Researcher: The target is the acyl carrier protein AcpXL: MSTTFDKVAKIIADTSEIDIDTITPESHTIDDLGIDSLDFLDIVFAIDKEFGIKVPLEKWTQEVNDGKASTDDYFVMKNLCAKIDALVAAKTA

The starting binder is a nanobody: QLQLVESGGGLVQAGGSMRLSCAASRNIRAYVMGWHRQAPGKQRELVAKIVGGFITYADSVKGRFTISRDNTKNTVYLQMNSLKVEDTAVYYCAASRNFFKFSYWGQGTQVTVSS

Structure prediction before any mutation:
Amino acid sequence: MSTTFDKVAKIIADTSEIDIDTITPESHTIDDLGIDSLDFLDIVFAIDKEFGIKVPLEKWTQEVNDGKASTDDYFVMKNLCAKIDALVAAKTA
Amino acid sequence: QLQLVESGGGLVQAGGSMRLSCAASRNIRAYVMGWHRQAPGKQRELVAKIVGGFITYADSVKGRFTISRDNTKNTVYLQMNSLKVEDTAVYYCAASRNFFKFSYWGQGTQVTVSS
Repeated sequence: MSTTFDKVAKIIADTSEIDIDTITPESHTIDDLGIDSLDFLDIVFAIDKEFGIKVPLEKWTQEVNDGKASTDDYFVMKNLCAKIDALVAAKTA
Repeated sequence: QLQLVESGGGLVQAGGSMRLSCAASRNIRAYVMGWHRQAPGKQRELVAKIVGGFITYADSVKGRFTISRDNTKNTVYLQMNSLKVEDTAVYYCAASRNFFKFSYWGQGTQVTVSS
């Protein structure tokens, strides 16, 4: 069974023409991978579909804008994957 | 190289409405576009942001302000309704290809709301 990282990395590679082999758990999806804003939105929508969740992007955006969190907290691959896992776990089977 | 020019600011009575425009020198389809404001003695704060169909508003303006854009005119708008004295500020148009970090800024337009 592929990991959350593997699934998210594939979504990014498929959407953004980024070589999947360059994506690591430490990669910042915006700063390191250079994902533009429209591709970023497409990636979030694909994550919603893949994991059957709703990423609370407005909430995460507001927290970053308010200085309550950094973009690293949400958008470094390992942190993003941890947030996705938490959202999946909160969705009771 | 992206230049942003705001217009539409001025004096308005509280409860009134005003529409700001931001003309961009290049196509803005792929850009995050936003409006920020800075009141005297305060930090610049995000008012509204738009990219694709995704829109974010500051809590203080939700329900009163509407951001929109016309990609054919390379223009972003901020419709401001039910204006309050605390909305008085210099309003800046901003743009970026980065979802969170604005790289291009206009000169600002003064909005003054009188009681």

Where do they meet?

Modeller: On a mostly helical patch. Numbering each chain sequentially, rather than by an antibody scheme, the binder's CDR2 lies against target S37, L41, L57 and E58, while CDR3 reaches target I30, S37, F40 and F75, among others. All structures and outcomes here are computed, not measured.

Researcher: Step one combines V32→D, G52→R and G53→D. V32 grazes target S37, G52 grazes target L38, and G53 has no steady partner. Upgrade or downgrade?

Modeller: A large predicted upgrade, making this the current lead. D32 hydrogen-bonds to target S37, while D53 finds no lasting contact. R52 lies against target L38 and L41 and forms a salt bridge with target D42. Arginine's long, positively tipped chain plausibly suits leucines beside an acid, though no edit earns sole credit.

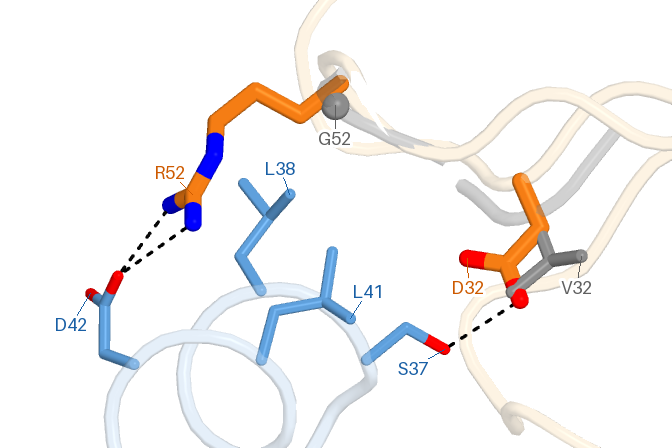
G52→R and V32→D, with old side chains gray, new ones orange, and target S37, L38, L41 and D42 blue. Each close-up shows one of several predicted models, with close polar atoms joined by dashes; the text follows the consensus of the predictions, so the two can differ.

Researcher: Binder F99 touches target S37, F40, L41 and L57. Would F99→L compromise the hold?

Modeller: Yes, in the prediction, so it is dropped. L99 keeps a backbone hydrogen bond to target S37 but shifts to target I30, T61 and F75, perhaps leaving the ring's former patch uncovered.

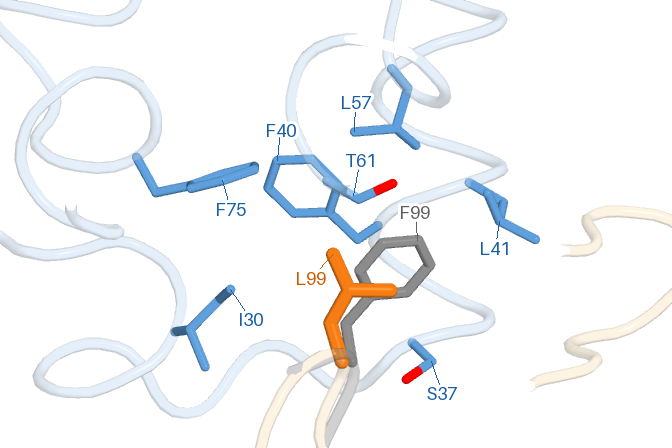
F99→L among target I30, F40, L41, L57 and F75.

Researcher: Now F99→L comes with T56→N, where threonine brushes target Q62. Gain or loss?

Modeller: A predicted gain, and both join the current lead. N56 hydrogen-bonds to target T61, L99 meets target I30 and T61, and binder Y57 gains a backbone hydrogen bond to target Q62. Only T56→N separates this from the previous variant, so its amide probably makes the difference.

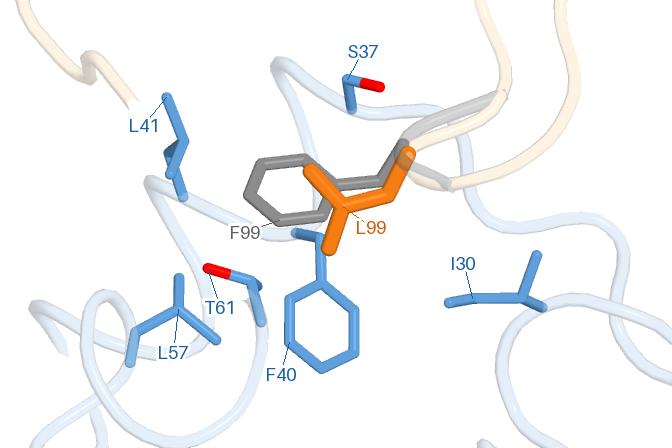
F99→L with target I30, S37, F40 and T61.

Researcher: Does N56→D, replacing that partner of target T61, sacrifice binding strength?

Modeller: Yes, predicted strength drops sharply, and N56 stays. No reliable arrangement emerges. Aspartate lacks the amide's hydrogen-bond donor and may repel nearby target E58.

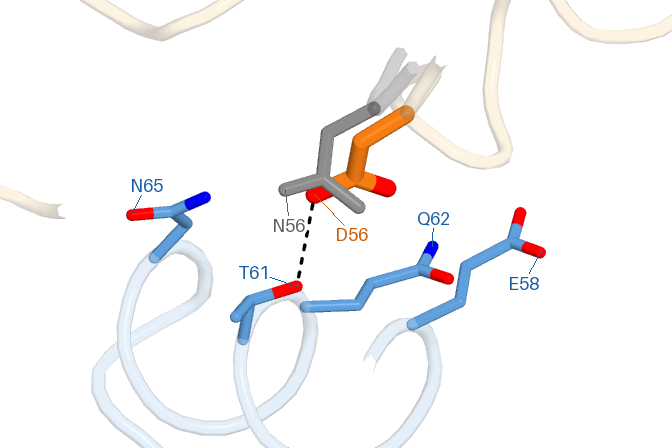
N56→D beside target E58, T61, Q62 and N65.

Researcher: What happens to affinity with R52→G and N56→T, replacing the partners of target L38, L41, D42 and T61?

Modeller: Predicted affinity falls steeply, so neither is kept. The binder's placement becomes uncertain, plausibly because the salt bridge, packing and amide go together.

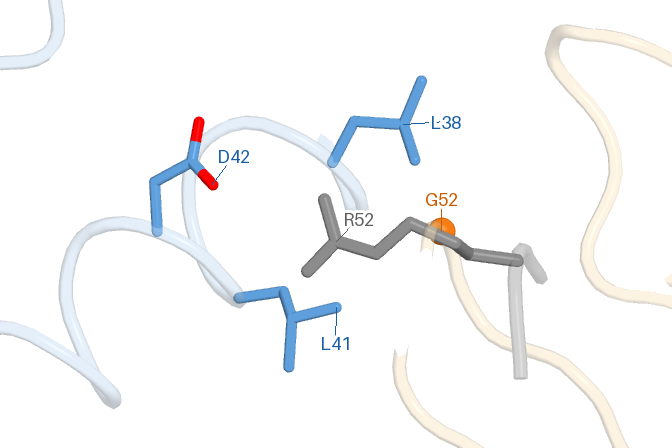
R52→G beside target L38, L41 and D42.

Researcher: Take D32→L, Y57→F and R97→N. D32 hydrogen-bonds to target S37, as does R97's backbone, and Y57's backbone bonds to target Q62. Gain, loss or wash?

Modeller: A computed wash, so the current lead stands. L32 loses its bond, while F57 and N97 retain backbone bonds, which need no particular side chain. New bonds, including binder K49 to target N65, may offset the losses.

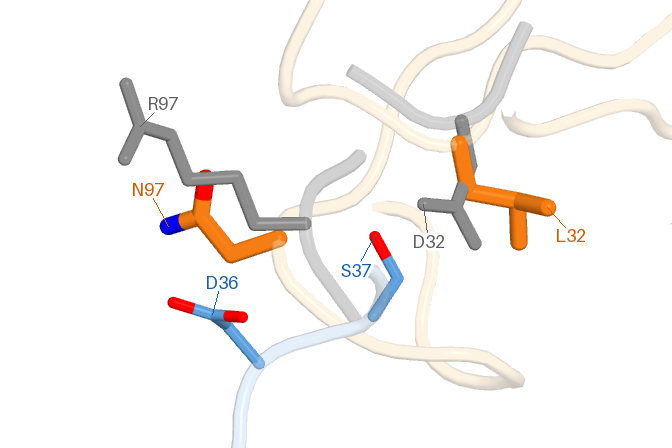
R97→N and D32→L near target D36 and S37.

Researcher: Binder F100 nestles among target I30, T61, V64, T71 and F75. Is F100→W an upgrade or a downgrade?

Modeller: A large predicted downgrade, and F100 stays. There is no dependable complex to inspect, but the larger ring probably overfills this pocket.

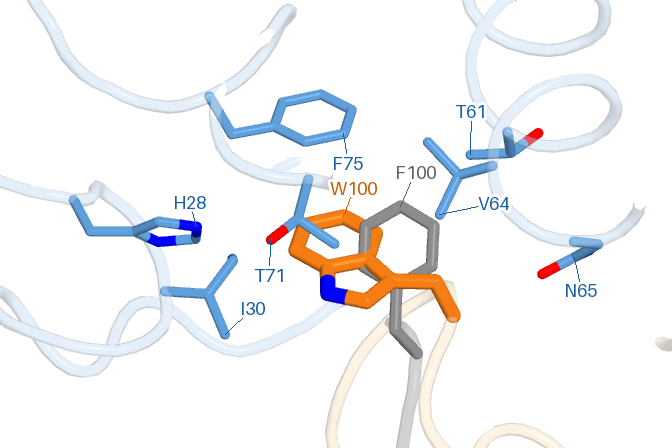
F100→W among target I30, T61, V64, T71 and F75.

Researcher: Binder R29 only skims target L38. Would R29→M compromise the hold?

Modeller: Unlikely; the modelled hold tightens, and M29 joins the current lead. It too only skims that leucine. Elsewhere, binder L99 gains target F75 while binder F54 loses target L41, so the contacts offer no clear explanation.

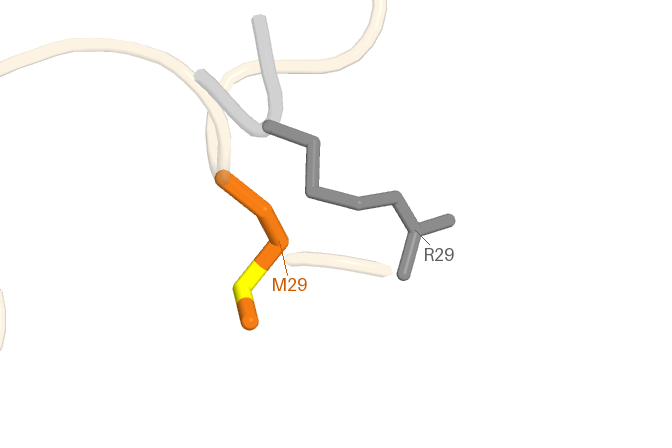
R29→M, with no target residue close enough to draw.

Researcher: Next are N56→V and S96→G. N56 hydrogen-bonds to target T61 and N65 and touches target Q62, while S96 has no steady contact. Gain or loss?

Modeller: Seemingly neither; the prediction is a wash, and the pair is set aside. V56 still touches target Q62, but its side chain cannot hydrogen-bond, and G96 has no stable partner. A new bond from binder D59 to target Q62 may compensate.

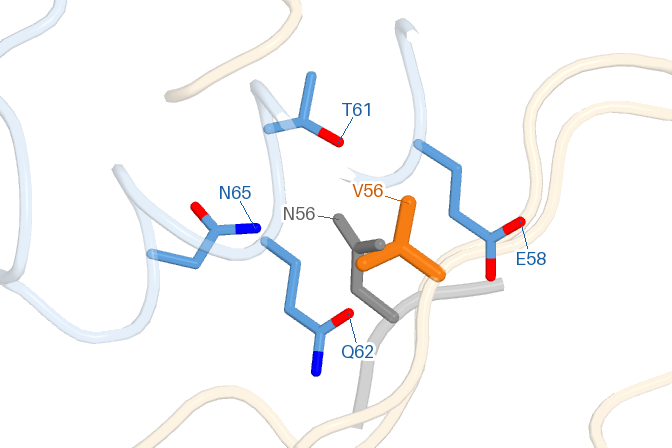
N56→V beside target E58, T61, Q62 and N65.

Researcher: Does S96→G alone, removing that unengaged serine, sacrifice strength?

Modeller: No, predicted strength improves, and the current lead takes it. G96 makes no steady contact, but binder L99 shifts from target T61 and F75 to target S37 and F40. Glycine's flexibility may let CDR3 settle differently. This also suggests valine cancels that benefit in the previous step.

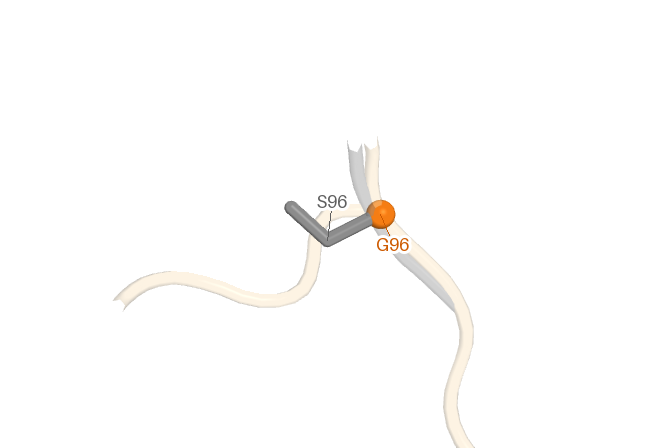
S96→G, with no target residue within drawing range.

Researcher: Consider R52→M, F54→H and F100→M. R52 meets target L38, L41 and D42, F54 covers target L57, E58 and T61, and F100 fills its pocket. What happens to affinity?

Modeller: Predicted affinity plunges, and none is retained. The binder has no trustworthy placement. Losing a salt bridge and two hydrophobic rings could explain it, but their shares are inseparable.

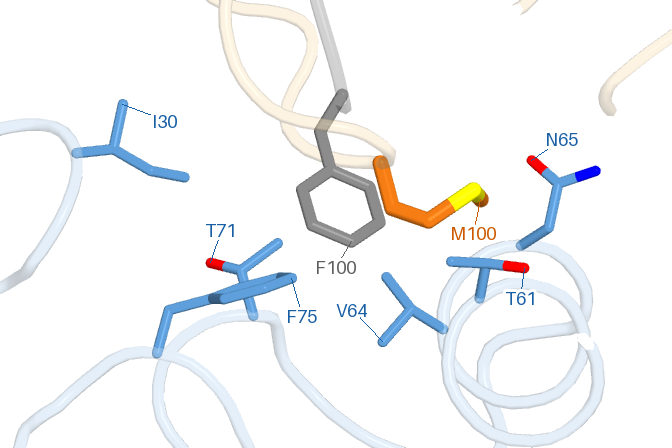
F100→M among target I30, V64, T71 and F75.

Researcher: A quick check on F54→Y, at that ring against target L57, E58 and T61: gain, loss or wash?

Modeller: A predicted loss, so F54 remains. Y54 trades target T61 for L41, and binder R52 leaves target L38. Accommodating the hydroxyl may displace CDR2.

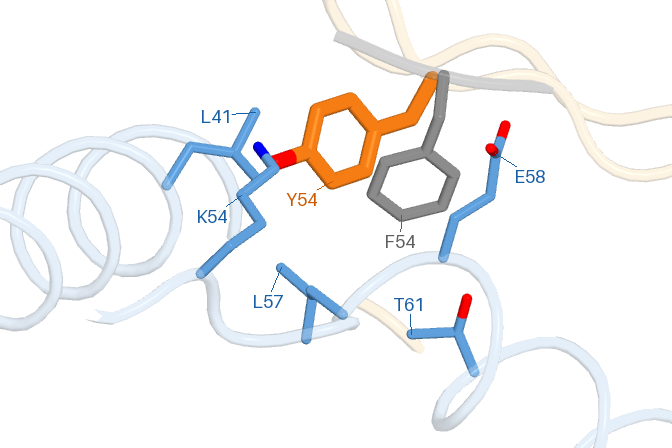
F54→Y near target L41, L57, E58 and T61.

Researcher: Binder L99 now touches target I30, S37 and F40. Is L99→F an upgrade or a downgrade?

Modeller: A modelled downgrade, and leucine stays. F99 reaches target L41, L57 and T61, but binder N56 and Y57 lose their bonds to target T61 and Q62. The earlier preference reverses, perhaps because the ring disturbs bonds that the T56 design lacks.

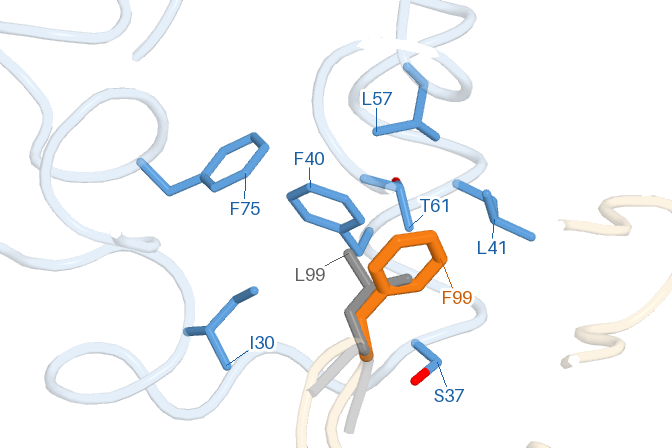
L99→F among target S37, F40, L41, L57 and T61.

Researcher: Binder R97 bonds backbone to backbone with target S37. Would R97→Y compromise the hold?

Modeller: Yes, the predicted hold loosens, so R97 is kept. Y97 preserves that bond and adds another, but binder N56 loses its bond to target E58's backbone and its packing against target Q62. The cost may be indirect.

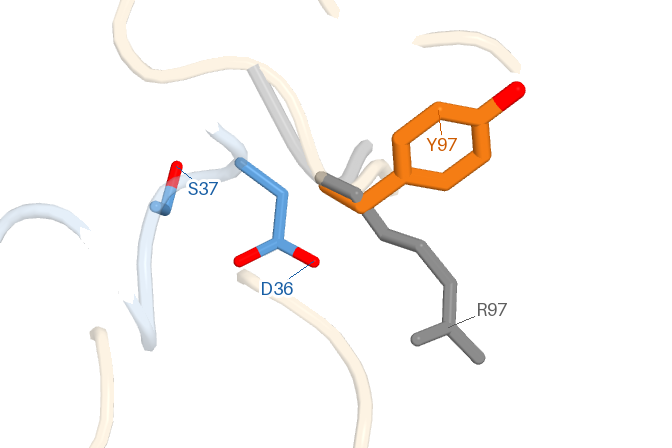
R97→Y beside target D36 and S37.

Researcher: R97→H with F100→I alters both that partner of target S37 and the pocket's ring. Gain or loss?

Modeller: A large predicted loss, and both are discarded. H97 keeps the backbone bond, but I100 retains only target T71 and F75. An underfilled pocket is the likely cause, although neither edit is isolated.

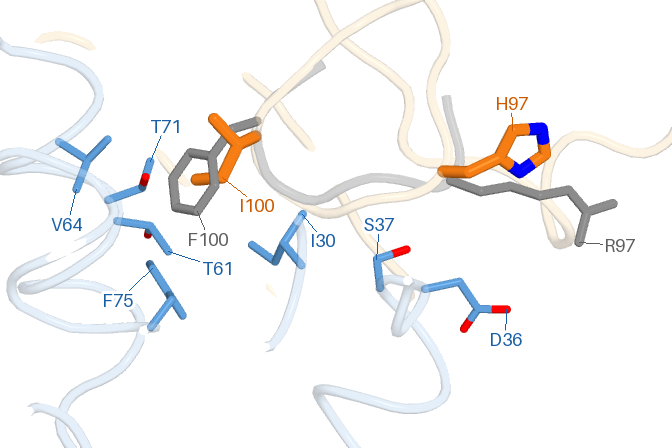
F100→I and R97→H with target I30, S37, T61, V64, T71 and F75.

Researcher: Binder D53 now rests against target L41. Does D53→M sacrifice strength?

Modeller: Yes, computed strength declines, and D53 stays. M53 hardly reaches that leucine, and binder R52 loses its salt bridge to target D42. Aspartate may help position the neighbouring arginine.

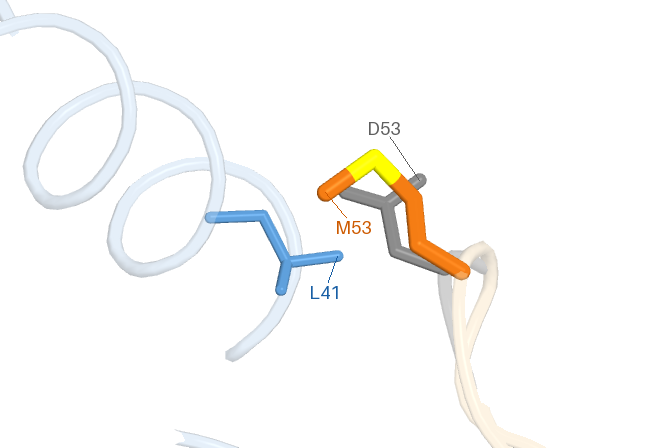
D53→M beside target L41.

Researcher: What happens to affinity with L99→T, where leucine contacts target I30, S37 and F40?

Modeller: Expected affinity falls heavily, leaving the current lead unchanged. No convincing binding arrangement appears. Threonine is probably too short and polar for this largely hydrophobic surface.

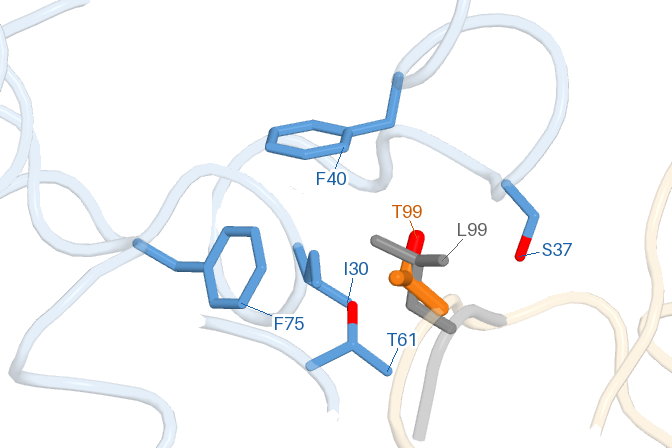
L99→T near target I30, S37 and F40.

Researcher: Which design is best overall?

Modeller: The one carrying R29→M, V32→D, G52→R, G53→D, T56→N, S96→G and F99→L, predicted to bind far better than the start: QLQLVESGGGLVQAGGSMRLSCAASRNIMAYDMGWHRQAPGKQRELVAKIVRDFINYADSVKGRFTISRDNTKNTVYLQMNSLKVEDTAVYYCAAGRNLFKFSYWGQGTQVTVSS

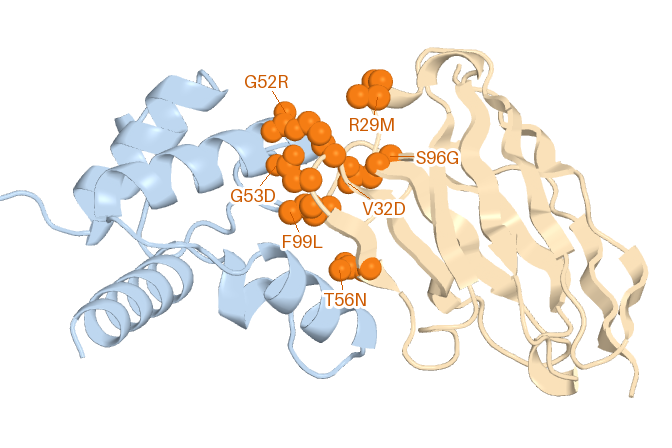
The final complex, with the target pale blue, the binder pale orange and side chains differing from the start as orange spheres.

Researcher: What does this target want from a binder?

Modeller: The predictions favor closely fitted hydrophobic side chains in CDR3: F100 in the pocket lined by target I30, T61, V64, T71 and F75, and, alongside N56, L99 against target I30 and F40. In CDR2 they favor R52 reaching target D42, D53 beside it, F54 over target L57, and N56's neutral amide bonding to target E58, T61 and N65.

Target S37 takes hydrogen bonds from binder D32 and R97's backbone, though both residues are replaceable in one combination. Binder M29 and G96 seem to help indirectly.

The predictions disfavor tryptophan at binder position 100, threonine at 99, aspartate at 56, methionine at 53, tyrosine at 54 or 97, and the combinations that remove R52 or F100.